Editing an antibody Fv against TnpV

The target was the TnpV protein from Eubacteriales: MSYLITYTNVNGYLIPNLTFKSGEQMEQLGKYGFLRRDYLKNHKNSLYQVMLLQDTIGGHLLEVDKVARAREEVILKQLEEKEPLSDKEADQMAWVRAANQHRAIAEEIILRELL

The starting Fv, numbered sequentially along each chain, was: VH: QVQLVQSGAEVKKPGSSVKVSCKASGGTFSDFDLSWVRQAPGQGLEWMGGIFPAIDVANYAQKFQGRVTITADESTSTAYMELSSLRSEDTAVYYCARHGLMAGLALGIWGQGTMVTVSS VL: DIQMTQSPSTLSASVGDRVTITCRASRDIRSYLAWYQQKPGKAPKLLIYLTKKLQSGVPSRFSGSGSGTEFTLTISSLQPDDFATYYCQQADSSLSYTFGGGTKVEIK

Predicted structure:
């Protein structure tokens, strides 16, 4: 694991730039794309390696990240409508705890589908 | 793989209610969004509403607000749609369908449909 | 609710024809647009999600394009199995998931 892009062609004996597009795409991932990547690496490694070799892993992870964040957006809106957050200026600690609880609930829901 | 199996066809009189069930198998029920979609004979698809079982929140299309109730029972992996004050124009096939993260939040899995006929 | 306007409502075509169906949203739905195929007596089948991503098992003659408020479904060379009704659906609204009115593709 010297560098991301030199991984497969350092010695000149091998194929260059197998992950150029996916490398750039992975730099743009948010938390759900990263978590999906780790799931594939740890639990679906054969599939992960094939996607890496075909340079399709980055596109897949960006798609997952995009739709997972859209679903998180929906869940957070619904949670706030059901349980409005307190006034942040009146009690910042209470606001932070409630907001973090909502975010944790949304993440748990999404991860059950994602992993 | 997830499958959605709906309750059987129903014949109802105007003014009554109908409750259609949708049972999920082969996957986790509580963690997915589920929608109800109807289709009157010869007509298009019409989204009625949906439910997010994990947070117990249902949303309804404006047209059906006040007449439709969507609920879920996590212990039996079953969702329900109840439509009240039935009229002849409510004669339709009623589908449940699941939103999926891996299908871009589109409806990737559909039940077989339940025909509800409203006649006097 | 977001209005989805689909055109044409009916389209007559022959096997081998290129078919284009359009869908217009009443507001920007980004790329959260899906296309479904439905045959008589059957539940709809997802063809395309996120505007242009083919669902597993969908033939490559189906393609989607567009963004924002204007979207198209294209069948590059119509096959006998493709005579059906097609629906678009927006999936960007957090509170509703409205469908277009449908396009029936019939044998000419």
């Amino acid at each position: 694991m010297s560098y991301l892009i030199t991984y497969t062609n350092v010695n000149g004996y091998l194929i260059p730039n197998l992950t150029f597009k996916s490398g750039e795409q992975m730099e743009q991932l948010g938390k759900y794309g990263f978590l999906r990547r780790d799931y594939l690496k740890n639990h679906k490694n054969s599939l992960y390696q094939v996607m890496l070799l075909q340079d399709t892993i980055g596109g897949h992870l960006l798609e997952v990240d995009k739709v997972a964040r859209a679903r998180e957006e929906v869940i957070l809106k619904q949670l706030e409508e059901k349980e409005p957050l307190s006034d942040k200026e009146a009690d910042q600690m209470a606001w932070v705890r409630a907001a973090n609880q909502h975010r944790a609930i949304a993440e748990e829901i999404i991860l059950r589908e994602l992993l | 793989q997830v499958q959605l199996v709906q309750s059987g066809a129903e014949v109802k009189k105007p003014g009554s209610s109908v409750k259609v069930s949708c049972k999920a198998s082969g996957g986790t029920f509580s963690d997915f969004d589920l929608s109800w979609v109807r289709q009157a004979p010869g007509q298009g698809l019409e989204w009625m509403g949906g439910i997010f079982p994990a947070i117990d929140v249902a949303n309804y299309a404006q047209k059906f607000q006040g007449r439709v109730t969507i609920t879920a029972d996590e212990s039996t992996s079953t969702a329900y749609m109840e439509l009240s004050s039935l009229r002849s124009e409510d004669t339709a096939v009623y589908y449940c369908a699941r939103h999926g993260l891996m299908a871009g939040l589109a409806l990737g899995i559909w039940g077989q449909g339940t025909m509800v006929t409203v006649s006097s | 609710d977001i209005q989805m306007t689909q055109s044409p409502s009916t389209l007559s075509a022959s096997v081998g024809d290129r078919v284009t169906i359009t869908c217009r949203a009443s507001r920007d739905i980004r790329s959260y647009l899906a296309w479904y195929q439905q045959k008589p007596g059957k539940a709809p089948k997802l063809l395309i999600y996120l505007t242009k991503k083919l669902q597993s098992g969908v033939p490559s003659r189906f393609s989607g394009s567009g963004s924002g408020t204007e979207f198209t479904l294209t069948i590059s060379s119509l096959q006998p199995d493709d005579f059906a009704t097609y629906y678009c659906q927006q999936a960007d609204s957090s509170l509703s998931y409205t469908f277009g009115g449908g396009t029936k593709v019939e044998i000419k």

Every structure and effect on binding described here came from computation, not experiment.

The first mutant was heavy-chain S30D+N59F. The serine had grazed target R112, and the asparagine target Q78. Binding was predicted to be looser than for the starting design, which remained the baseline. The complex could not be modelled reliably, leaving no contacts to explain why.

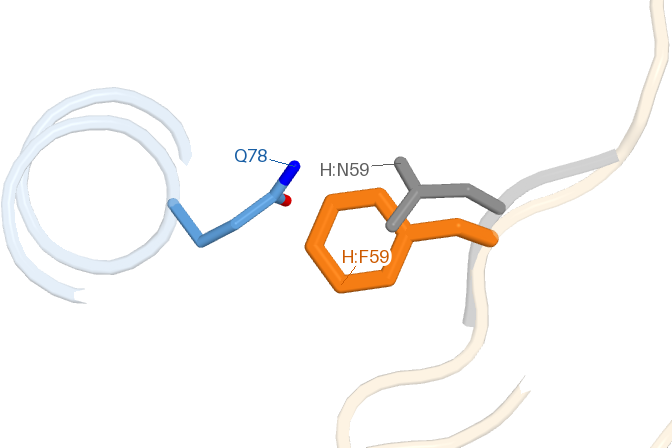
Heavy-chain N59F is overlaid on the earlier pose near target Q78, with the old side chain gray, the new one orange and target residues blue. These views use one predicted model apiece and draw its polar contacts as dashes; the description keeps to bonds found in a majority of the models.

In heavy-chain I55E+G100A, the isoleucine had rested on target L79 and made a backbone hydrogen bond to K82, while the glycine had brushed target E113. The target was expected to be bound less well than by the baseline. No dependable pose emerged, though a carboxylate beside a leucine is a plausible cost.

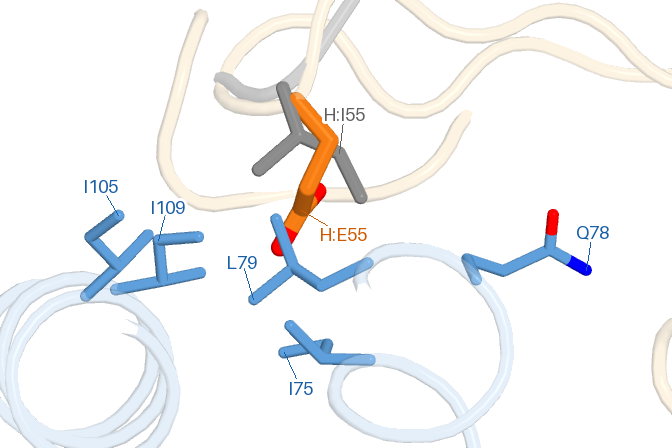
Heavy-chain I55E is overlaid on the earlier pose among target I75, Q78, L79, I105 and I109.

Heavy-chain D31E+G104F changed an aspartate with a salt bridge to target R112 and a backbone hydrogen bond to R71, plus a glycine just touching target V67. Its computed binding was judged worse. The placement was uncertain, so crowding by the larger side chains is only a guess.

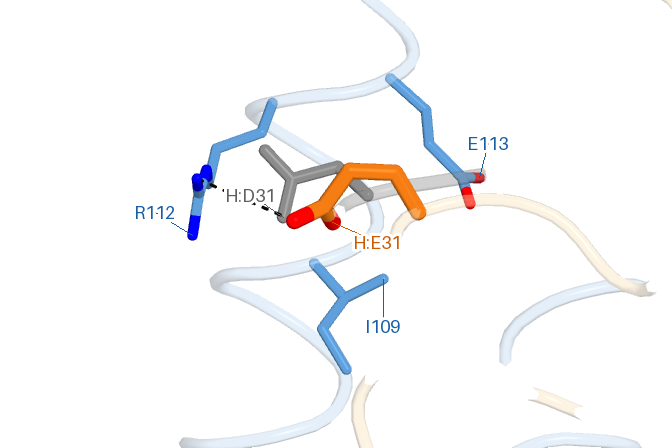
Heavy-chain D31E is shown with target I109, R112 and E113.

Next came heavy-chain F32L+F52L. The first ring had scarcely reached target R71, while the second lay against target V74 and Q78. This mutant won on predicted affinity and became the baseline. Heavy-chain L32 made no lasting contact, but L52 settled against target I75. Heavy-chain V57 also reached target K82, and light-chain Y32 hydrogen-bonded to the backbone of target K66. The smaller side chain at 52 may have fitted the helix better, although neither edit was tested alone.

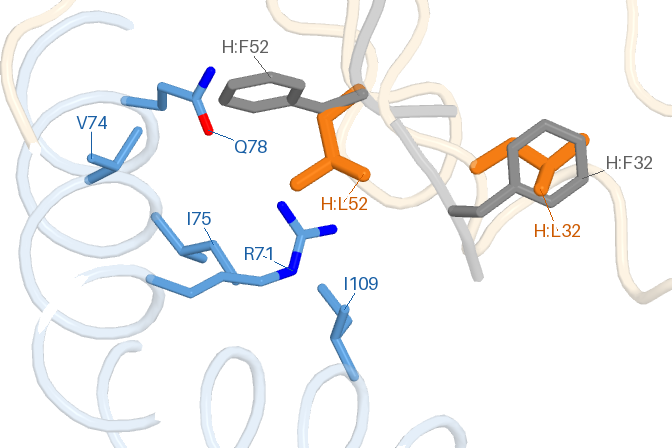
Heavy-chain F32L+F52L is shown with target R71, V74, I75, Q78 and I109.

Heavy-chain I55F+L105M replaced the isoleucine on target L79 and a CDR-H3 leucine covering target V67, A70 and R71. The pair sharply reduced predicted binding and left the pose unresolved. Either site may prefer a compact, branched side chain.

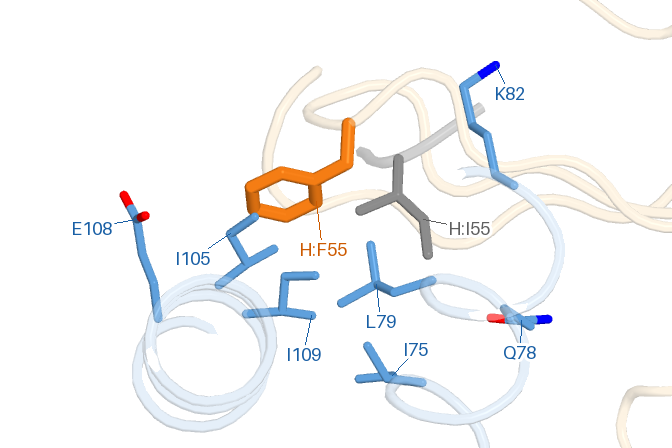
Heavy-chain I55F is shown with target I75, Q78, L79, K82 and I109.

Heavy-chain D31N was then combined with light-chain S94T. The aspartate had been paired with target R112, and the serine had skimmed target V74. Modelled binding was tighter, and both edits joined the baseline. Heavy-chain N31 gave up the salt bridge but lay against target I109, R112 and E113, with a backbone hydrogen bond to R71, and heavy-chain L32 now met target E113. Light-chain T94 only grazed target V74 and K77. A neutral amide may sit more comfortably than an acid beside target E113.

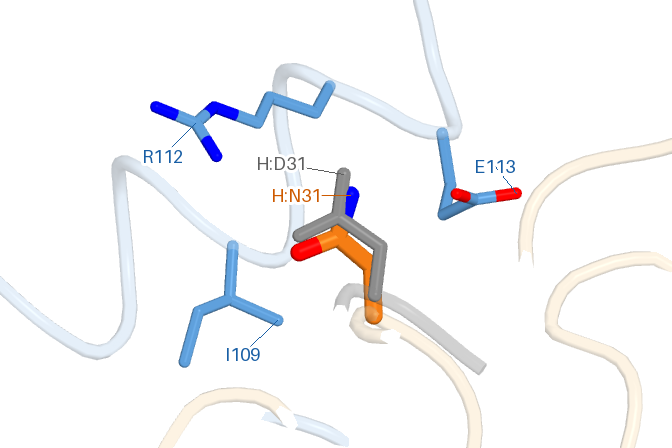
Heavy-chain D31N is shown with target I109, R112 and E113.

Heavy-chain D33Y+I55T came with light-chain R30K. The aspartate had formed a salt bridge with target R71 and a hydrogen bond to Q78, the isoleucine had touched target L79 and K82, and the arginine had paired with target E73. The target was expected to be bound far more weakly than by the baseline. No trustworthy pose was found, but losing the charge opposite target R71 is a reasonable suspect.

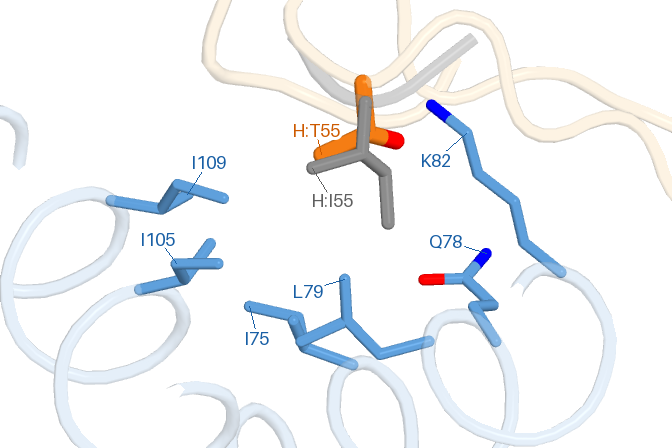
Heavy-chain I55T is overlaid on the earlier pose near target I75, Q78, L79 and K82.

In light-chain Y32F+K53N, the tyrosine had leaned on target K66 and A70, and the lysine by now hardly reached target E63. Computed binding was judged better, making this the baseline. Light-chain F32 added target V67 to its contacts, and light-chain N53 hydrogen-bonded to target E63 as light-chain Y49 let go of it. Across the interface, heavy-chain N31 bonded to the backbone of target I109, heavy-chain L52 traded target Q78 for I109, and heavy-chain R98 formed a salt bridge with target E113, which heavy-chain L32 left. The less polar ring may have suited the valine and alanine patch, though the distant changes suggest a wider reseating.

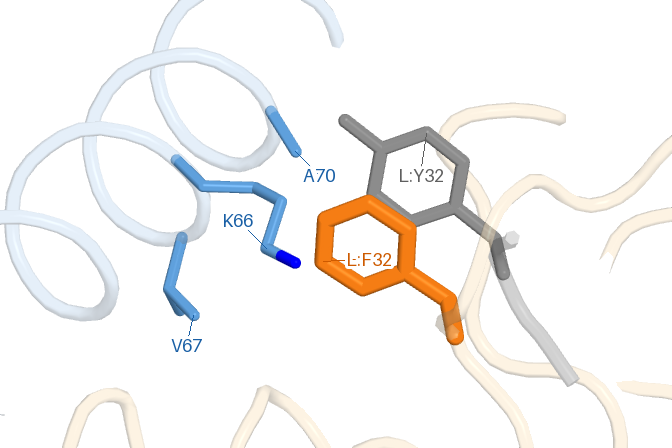
Light-chain Y32F is shown with target K66, V67 and A70.

Heavy-chain I55M was paired with light-chain L95F. The isoleucine had contacted target Q78, L79 and K82, and the leucine target V74, K77 and Q78. The mutant lost heavily on predicted affinity. The methionine additionally reached target I75 and I109, but the phenylalanine kept only target K77. Hydrogen bonds also vanished from heavy-chain N31 to target I109 and from heavy-chain N59 to target Q78 and E81. Longer or bulkier side chains may have pushed their neighbours out of position.

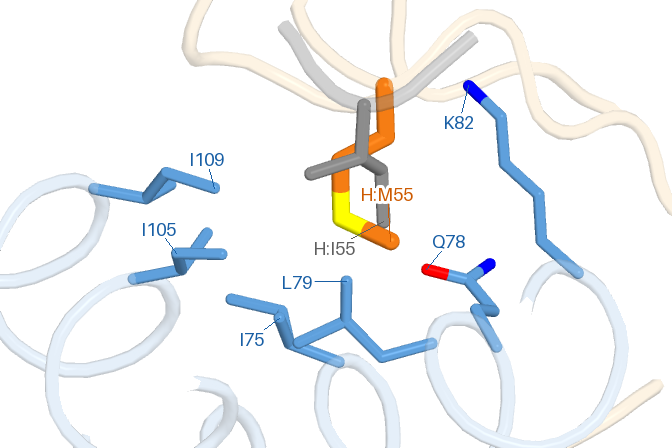
Heavy-chain I55M is shown with target I75, Q78, L79, K82, I105 and I109.

Light-chain R30N+L50K changed the arginine paired with target E73 and a leucine resting on target E63 and V67. It greatly reduced predicted binding, and the complex could not be placed with confidence. Lysine may have been a poor neighbour for the valine, despite the nearby glutamate.

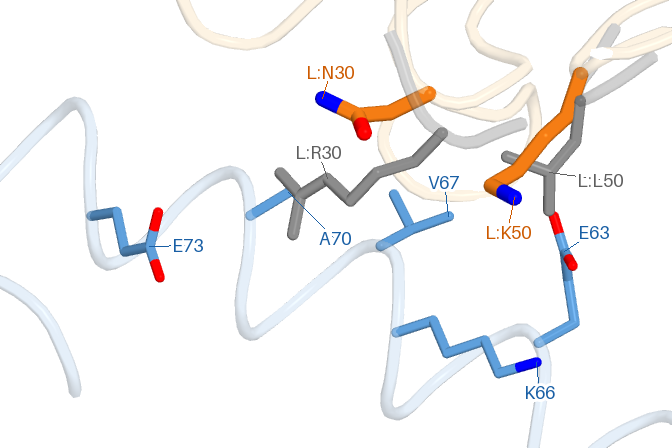
Light-chain R30N+L50K is shown with target E63, K66, V67, A70 and E73.

Heavy-chain D33P with light-chain L95S replaced the salt-bridge partner of target R71 and the leucine spanning target V74, K77 and Q78. Modelled binding was much looser than the baseline's. The proline only brushed target R71, and the serine held no stable contact. New packing on target E113 and V74 came with losses at I109 and Q78. Giving up the ion pair, the leucine's nonpolar surface, or both was probably responsible.

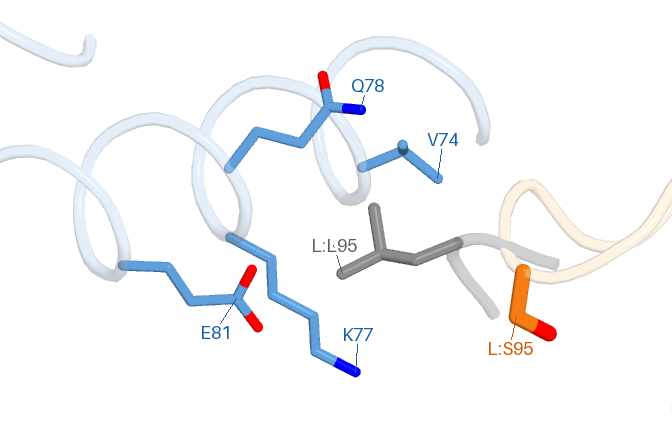
Light-chain L95S is shown with target V74, K77, Q78 and E81.

Heavy-chain H99V+M102L came with light-chain R30D. The histidine had grazed target E113, the methionine had lain against target R36, V64 and L114, and the arginine still paired with target E73. The target was expected to be bound better, and all three edits entered the baseline. Light-chain D30 formed a salt bridge with target K66, so the reversed charge found a different partner. Heavy-chain V99 remained peripheral, heavy-chain L102 kept target R36 and L114, and heavy-chain L101 gained target R71 and I110. The new ion pair and packing may have outweighed contacts lost at target A70, E73 and E81.

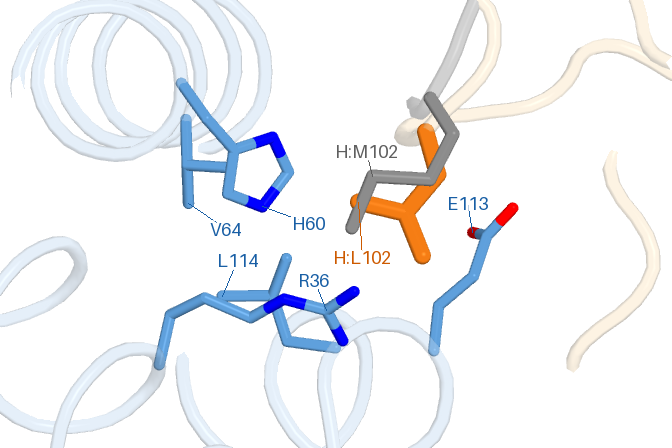
Heavy-chain M102L is shown with target R36, H60, V64, E113 and L114.

In heavy-chain S30K+L105P, the serine had just reached target R112, and the leucine had rested on target V67 and R71. The mutant fell far behind the baseline on predicted affinity. The lysine put a positive charge near target R112, the proline barely met target V67, and contacts with target I109 and Q78 were lost elsewhere. Charge repulsion and lost packing could both have contributed.

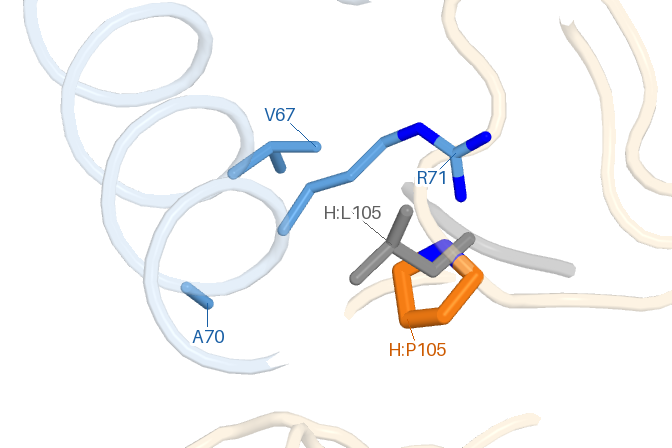
Heavy-chain L105P is shown with target V67, A70 and R71.

Heavy-chain G100S was combined with light-chain D92Y. The glycine had brushed target E113, and the aspartate had no persistent contact. Computed binding was judged about equivalent, and the baseline was kept. Neither new residue engaged the target steadily, which probably explains the indifference.

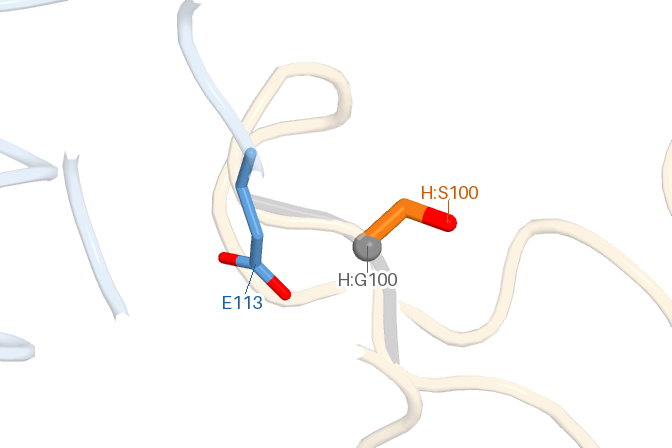
Heavy-chain G100S is shown with target E113.

The best design carried heavy-chain D31N+F32L+F52L+H99V+M102L and light-chain R30D+Y32F+K53N+S94T, and was predicted to bind far better than the start, with a confidently modelled interface: VH: QVQLVQSGAEVKKPGSSVKVSCKASGGTFSNLDLSWVRQAPGQGLEWMGGILPAIDVANYAQKFQGRVTITADESTSTAYMELSSLRSEDTAVYYCARVGLLAGLALGIWGQGTMVTVSS VL: DIQMTQSPSTLSASVGDRVTITCRASRDIDSFLAWYQQKPGKAPKLLIYLTKNLQSGVPSRFSGSGSGTEFTLTISSLQPDDFATYYCQQADSTLSYTFGGGTKVEIK

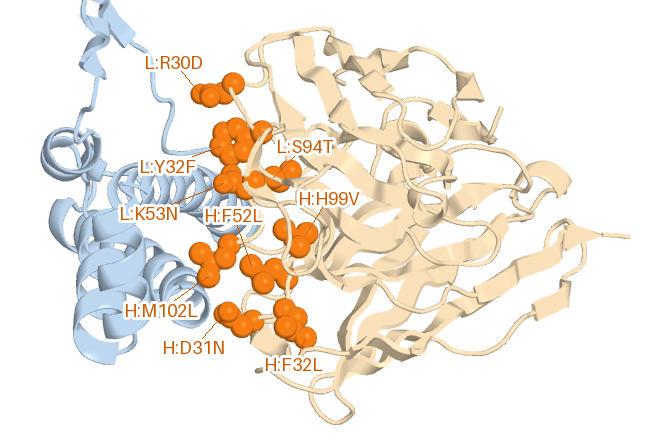
The final complex has the target in pale blue, the Fv in pale orange and side chains that differ from the start as orange spheres.

Because edits always came in groups, preferences at single positions remain inferences. The predictions favored branched aliphatic side chains along the target's helices: heavy-chain L52 and I55 against target I75, L79 and I109; heavy-chain L101, L102 and L105 around target V67, R71 and L114; and light-chain L95 on target V74 and Q78. Light-chain L50 and the aromatic F32 completed the cover of target V67.

Around that core, they favored matched charges: heavy-chain D33 and R98 opposite target R71 and E113, and light-chain D30 and K52 opposite target K66 and E63. Neutral amides at heavy-chain 31 and 59 and light-chain 53 supplied hydrogen bonds. The predictions argued against replacing heavy-chain D33, I55 or L105 or light-chain L95, and against lysine near target R112 or V67.